# Tuning an antibody against a bacterial HTH-like protein

Our target is an HTH-like domain-containing protein from bacteria, or possibly one domain of it. The site spans several helices and their adjoining loops.

Target sequence: MTINELGTALGNLYHNAQEGEAVAMIHLFGIKYAKEIKEGRYNKKEIAKAAKMPESYGTEISKGVKLAQYVTVKEKIR

Starting antibody Fv: VH: QVQLVQSGAEVKKPGASVKVSCKASGYTFTDSLMHWVRQAPGQRPEWMGWIFPYDGDTKYSQKFQDRVNLTRDTSASTVFMELINLRFEDTAIYYCIRQRSNMPWGQGTLVTVSS VL: EIVLTQSPLSLPVTLGQPASISCRSSQDLDPLMRQLLLNWFQQRPGQSPRRLIYKLSNRASGVPDRFSGSGSGTDFTLRISRVEAEDIGVYYCMQTFGNQYTFGQGTRLEIK

Here is the predicted structure of the unmutated complex.
Amino acid sequence: MTINELGTALGNLYHNAQEGEAVAMIHLFGIKYAKEIKEGRYNKKEIAKAAKMPESYGTEISKGVKLAQYVTVKEKIR
Amino acid sequence: QVQLVQSGAEVKKPGASVKVSCKASGYTFTDSLMHWVRQAPGQRPEWMGWIFPYDGDTKYSQKFQDRVNLTRDTSASTVFMELINLRFEDTAIYYCIRQRSNMPWGQGTLVTVSS
Amino acid sequence: EIVLTQSPLSLPVTLGQPASISCRSSQDLDPLMRQLLLNWFQQRPGQSPRRLIYKLSNRASGVPDRFSGSGSGTDFTLRISRVEAEDIGVYYCMQTFGNQYTFGQGTRLEIK
């Protein structure tokens, strides 16, 4: 996946989150796309920029990527 | 509580411009996109574009990209929508919308274009 | 650009009967969510649009349970199980994929 495709996926989760769930959606993105992020060696700040969120949220993407070793995302997100 | 408060109604002549403000409160202004949508009488709502208040980046619909300009003042938590070269067809209610699942709308600003 | 096409555009109903409104998108769904970023809005006469359903099937706060949303792929439905007089108005489907809003043409719900 390209950085723009990753940014779109993250942006859909972040910008349509319920109030209070925005950071959880960033973590969920990092879990789901951990493989693509690692293989592309993408800068997490640039993914956040492409998703139209503050670049400091790159840290939250990294937390989600680390969680992918332990958890998977539900097949249907409500 | 999230609130989006827009500037008052305007009457303009064809060829003029209009600038509508939208003041946000109750959330971190820079964490969400702000969209602008208009609705002409009897028509569906029509997306015009968004601004990202964090860095001022914008995206416009192809229909409006030559005539719309979105700006923000972060110190005042306010976005502005400017539409130039007004036509009769631009008569509509203009809304700002914060992008989140609850999607709050401003109260709307009627812009009337008449000769 | 994602285009949303509603049908019917006009829907006369009898009070107490069910109503269904269809919306079709020109593009397929966000694979991650399986649920489109599809929303339904209600616009009563003289009022601004009010959000009814978000993320395909979730009712917004204060929306009666007689309203339900469903669908998959490119085909979506808003269903009212029993129409009440307060339900008169125009209904729009709307999508937020890629932060670009698109609205359907609207369906005018009227009492026969």
């Amino acid at each position: 996946m390209t950085i723009n495709e990753l940014g779109t996926a993250l942006g859909n989760l972040y910008h349509n989150a319920q109030e209070g769930e925005a950071v959880a959606m960033i973590h969920l993105f990092g879990i789901k796309y951990a493989k693509e992020i690692k293989e592309g060696r993408y800068n997490k700040k640039e993914i956040a920029k492409a998703a139209k969120m503050p670049e400091s949220y790159g840290t939250e993407i990294s937390k989600g990527v680390k969680l992918a070793q332990y958890v998977t995302v539900k097949e249907k997100i409500r | 509580q999230v609130q989006l408060v827009q500037s008052g109604a305007e009457v303009k002549k064809p060829g003029a411009s209009v600038k509508v403000s939208c003041k946000a409160s109750g959330y971190t202004f820079t964490d969400s996109l702000m969209h602008w949508v208009r609705q002409a009488p009897g028509q569906r709502p029509e997306w015009m574009g968004w601004i990202f208040p964090y860095d001022g980046d914008t995206k416009y619909s192809q229909k409006f990209q030559d005539r719309v300009n979105l700006t923000r003042d972060t110190s005042a938590s306010t976005v502005f929508m400017e539409l130039i070269n007004l036509r009769f067809e631009d008569t509509a209610i203009y809304y700002c919308i914060r992008q989140r699942s609850n999607m709050p709308w401003g109260q709307g600003t009627l812009v009337t274009v008449s000769s | 650009e994602i285009v949303l096409t509603q049908s019917p555009l006009s829907l006369p109903v009898t009070l107490g009967q069910p109503a269904s409104i269809s919306c079709r998108s020109s593009q397929d769904l966000d694979p991650l969510m399986r649920q489109l970023l599809l929303n339904w809005f209600q616009q009563r006469p003289g009022q601004s649009p009010r959000r009814l359903i978000y993320k395909l099937s979730n009712r917004a706060s204060g929306v009666p349970d007689r309203f339900s949303g469903s669908g998959s792929g490119t085909d979506f439905t808003l269903r009212i199980s029993r129409v009440e007089a307060e339900d008169i108005g125009v209904y729009y489907c709307m999508q937020t994929f890629g932060n670009q809003y698109t609205f359907g043409q609207g369906t005018r719900l009227e009492i026969k």

HC and LC mark the heavy and light chains, each numbered sequentially. At the outset, HC grips target Y14, H15, A17 to E19 and K52 to P54, while LC reaches target N12, L13, N16, Q18, K76 and I77. Every structure and binding effect here comes from computation, not experiment.

## CDR-H3 and CDR-L1

We begin with HC Q99N + LC L36I, which is predicted to bind more tightly. In CDR-H3, the shorter amide still rests against target H15. LC position 36, in CDR-L1, has no stable contact either way, but nearby LC L32 trades target I77 for A9 and Y33. We cannot separate the changes, and both enter the current lead.

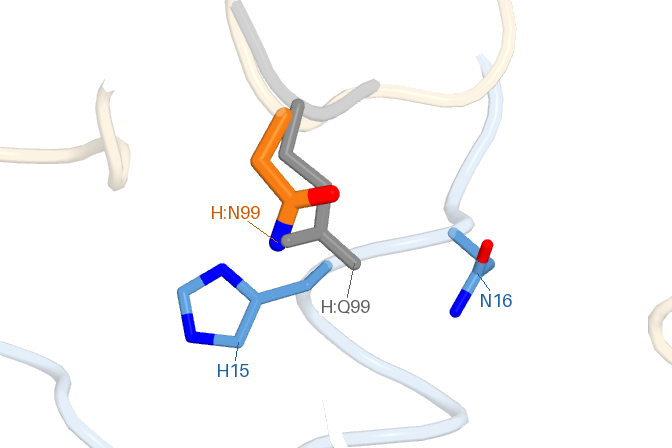
HC Q99N beside target H15 and N16, with the old side chain gray, the new one orange and target residues blue. In every panel, a dashed line is a polar contact in that particular model; the text counts only contacts that most of the models share.

Next, LC P31E is predicted to boost binding, and we keep it. Neither residue steadily touches the target, and neighboring contacts with target K32 and Y33 are lost, so the contacts do not explain the gain.

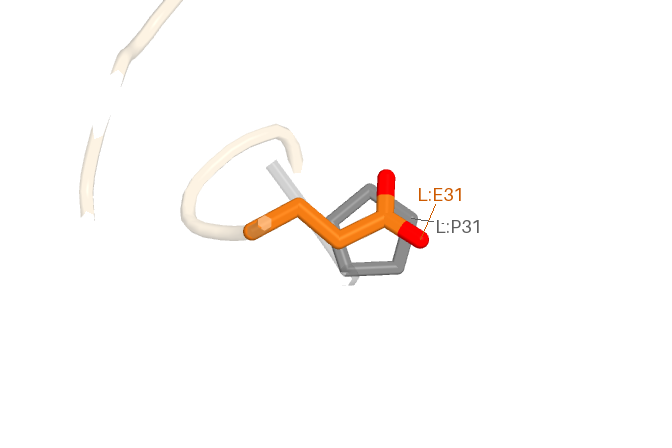
LC P31E, with no target residue close enough to draw.

## Around target K52

HC F52E + LC L32Q is predicted to bind more weakly, and we discard it. In CDR-H2, phenylalanine lies against target K52 and M53, whereas glutamate only grazes K52 despite its complementary charge. The LC glutamine keeps target Y33 but loses A9 and L13. Both patches probably prefer nonpolar partners.

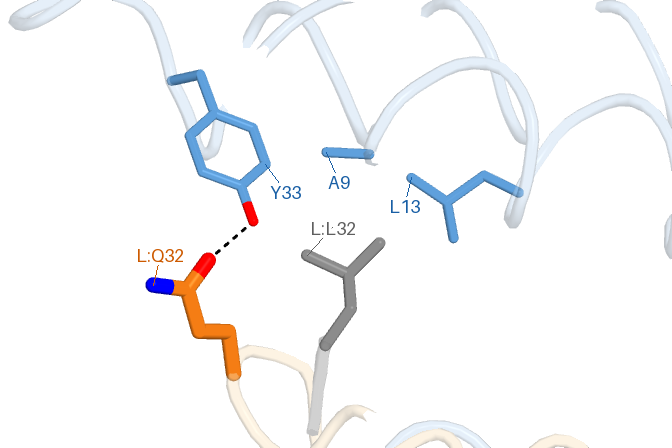
LC L32Q with target A9, L13 and Y33.

HC W50R + HC R98Y is also predicted to diminish binding and is dropped. Tryptophan's broad ring against target K52 gives way to a like-charged arginine that hardly meets it. Tyrosine, meanwhile, cannot replace the salt bridge from HC R98 to target E19. Either loss could be responsible.

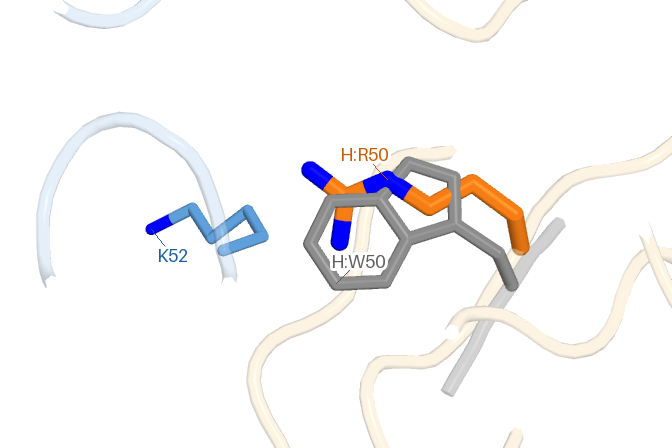
HC W50R beside target K52.

## CDR-H3 and target H15

HC M103G leaves predicted binding about the same, so the current lead stands. Neither methionine nor glycine holds a lasting target contact here.

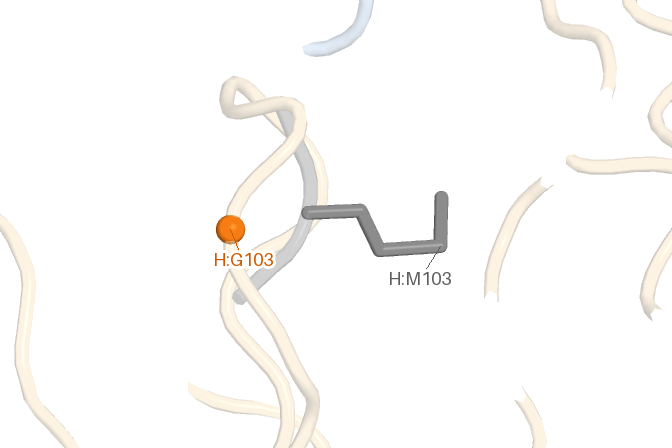
HC M103G, with the old binder overlaid on the new pose and no target residue near enough to draw.

Now HC N99S + HC R100G + HC M103G + LC F97V is predicted to bind more tightly, becoming the current lead. Arginine's contacts with target Y14 disappear, and HC G100 instead makes a backbone-to-backbone hydrogen bond with target H15. HC S101 gains one to the backbone of target N16. HC S99 and LC V97 only brush target H15 and N12, respectively, where their predecessors make fuller contact. Perhaps smaller side chains let CDR-H3 settle closer, though no single change can take the credit.

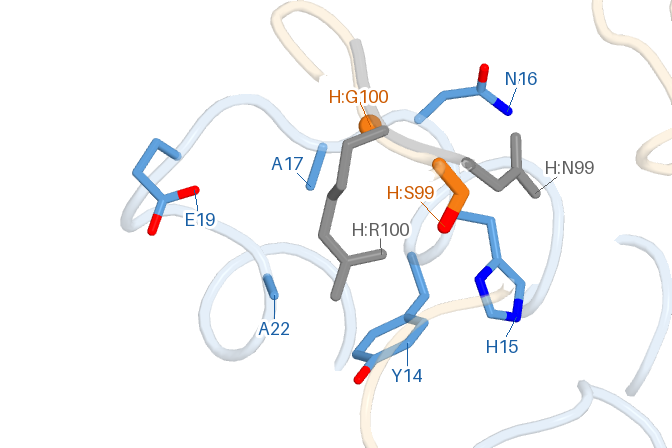
HC R100G + HC N99S near target Y14 to A17, E19 and A22.

With HC S99E, binding is predicted to diminish, so serine stays. Glutamate actually adds packing and a hydrogen bond to target H15, while LC Q35 loses target L13. Burying a charge may cost more than those new contacts repay.

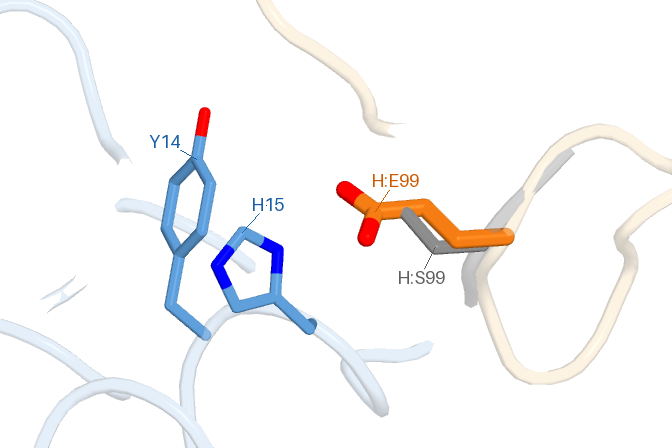
HC S99E with target Y14 and H15.

## The LC loops and target N16 to E19

LC L56P, in CDR-L2, is predicted to bind about as tightly as the current lead and is not kept. A glancing contact with target I77 disappears. HC S101 also swaps its bonds to the target backbone for one to Q18, so those bonds appear replaceable.

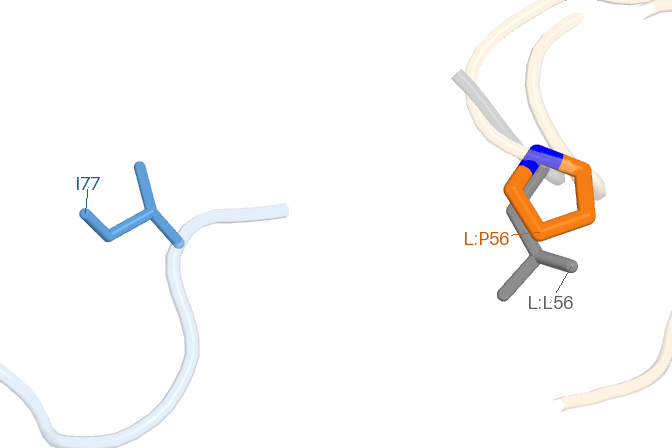
LC L56P near target I77.

HC D31E + HC S101T + LC I36L + LC N99T is predicted to bind far more weakly and is set aside. The longer acid loses hydrogen bonds to target Y14 and Y57, and the branched HC T101 loses those to target N16 and A17. LC L36 meets target I77, while LC position 99 moves from target H15 to G11 and N12. The whole pose shifts, suggesting that even conservative changes can together upset a close fit.

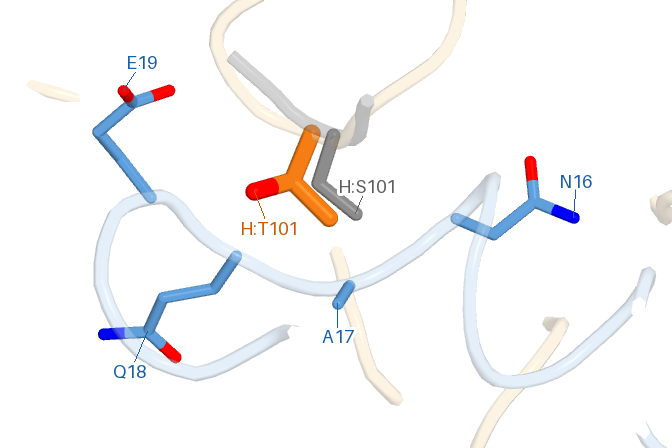
HC S101T alongside target N16 to E19.

HC S101Q + LC K55H + LC G98Q + LC N99Y is predicted to diminish binding sharply, leaving the current lead in place. The new LC residues all gain contacts: H55 with target N16, Q98 with target T8, and Y99 with target G7, G11 and K52. But HC Q101 merely skims target A17 to E19, without serine's hydrogen bonds. The added bulk may keep the loops from seating properly.

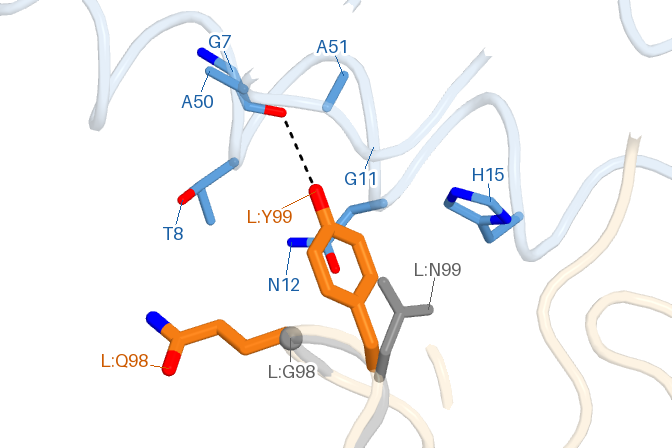
LC N99Y + LC G98Q among target residues including G7, T8, G11, N12 and H15.

For HC N102Y, predicted binding is essentially unchanged, and asparagine stays. The contacts move from target Q18 and E19 to N16, where tyrosine packs and hydrogen bonds. That may offset the contacts HC S101 loses next door.

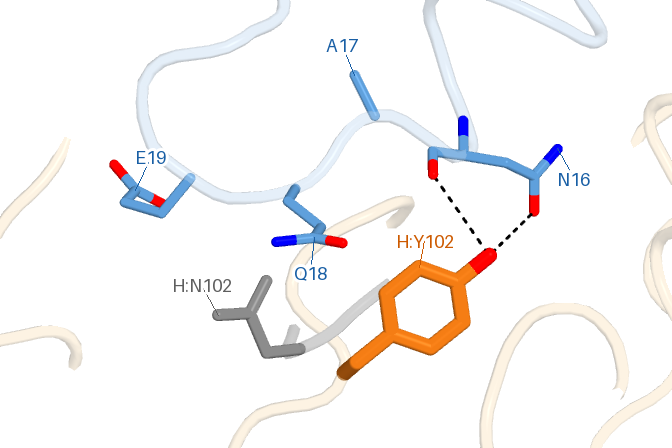
HC N102Y with target N16 to E19.

## The target's C-terminal tail and CDR-H2

LC E31R + LC L37G is predicted to bind much more weakly, and we drop it. In the current lead, LC E31 now lies against target K76 and I77 and hydrogen bonds to the I77 backbone. Arginine loses all this, possibly repelled by the lysine. Glycine removes leucine's packing against target N12 and N16, so we cannot blame charge alone.

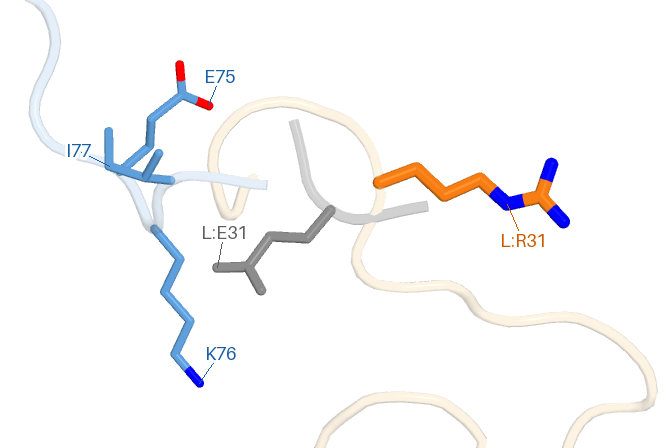
LC E31R near target E75, K76 and I77.

HC Y54I + HC N102Q makes little difference to predicted binding and is not adopted. Isoleucine covers target P54 as tyrosine does, suggesting that a ring is optional there. Glutamine loosens the hold on target Q18 and E19 without evident cost.

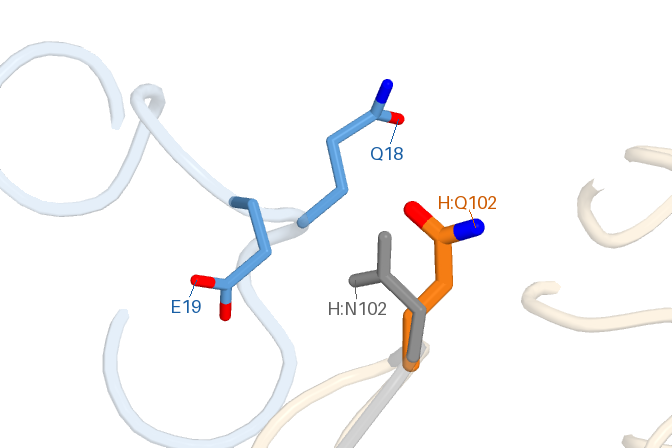
HC N102Q beside target Q18 and E19.

HC L33M + HC F52R is predicted to diminish binding greatly and is discarded. Methionine keeps target H15 and adds K52. Arginine hydrogen bonds to the backbone of target K52 but gives up M53 and P54, and the HC D57 salt bridge to K52 disappears. A positive charge probably fits poorly beside that lysine.

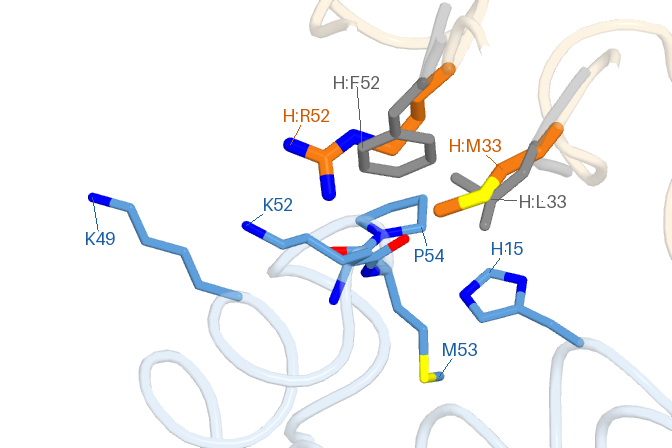
HC F52R + HC L33M with target H15, K49 and K52 to P54.

HC F52L + HC G100I + LC R34Y + LC L37H is predicted to bind more weakly and is not kept. HC L52 misses target P54, and HC I100 exchanges the backbone bond to target H15 for packing against Y14. LC Y34 gains target K32 but forfeits arginine's bonds to the backbone of target E75 and K76. LC H37 keeps target N16 and loses N12. The penalty may be shared among them.

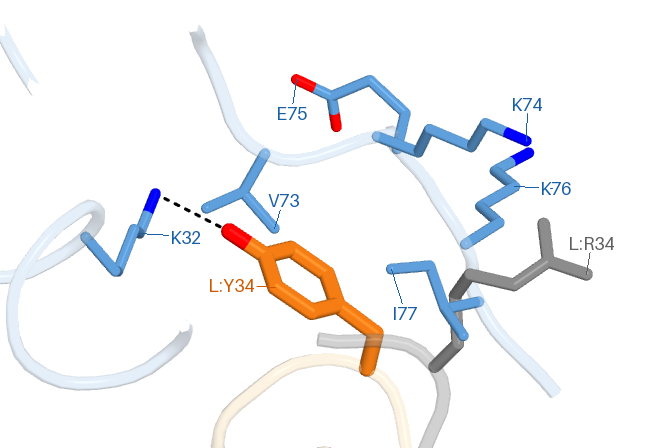
LC R34Y with target K32 and V73 to I77.

## The whole interface

The best design carries HC Q99S + HC R100G + HC M103G + LC P31E + LC L36I + LC F97V. It is predicted to bind far more tightly than the start, with a confidently modelled interface.

Final sequence: VH: QVQLVQSGAEVKKPGASVKVSCKASGYTFTDSLMHWVRQAPGQRPEWMGWIFPYDGDTKYSQKFQDRVNLTRDTSASTVFMELINLRFEDTAIYYCIRSGSNGPWGQGTLVTVSS VL: EIVLTQSPLSLPVTLGQPASISCRSSQDLDELMRQILLNWFQQRPGQSPRRLIYKLSNRASGVPDRFSGSGSGTDFTLRISRVEAEDIGVYYCMQTVGNQYTFGQGTRLEIK

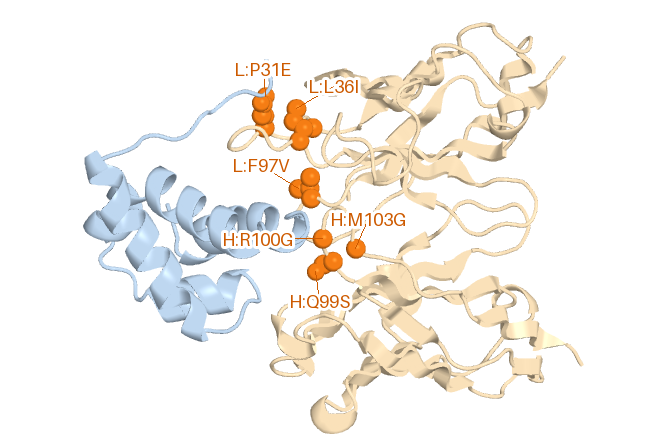
The final complex, with the target pale blue, the binder pale orange and side chains that differ from the start as orange spheres.

So what does this target want? Along target H15 to E19, the predictions favor small residues at HC 99 to 101, with G100 and S101 bonding to the target backbone and HC R98 pairing with target E19. HC D31 supplies a short acid beside target Y14 and Y57. Around target K52 to P54, they favor aromatic HC W50 and F52, backed by acidic HC D57.

On LC, they favor leucines at 32 and 37 against target A9 to N16, with LC E31 and R34 holding the tail. HC 54, HC 102 and LC 56 look more tolerant.

The predictions argue against charge at HC 52, glutamate at HC 99, bulk at HC 100 and 101, and reversing the charge at LC 31 while stripping LC 37. Most of these lessons come from combined changes, so they remain inferences about individual positions.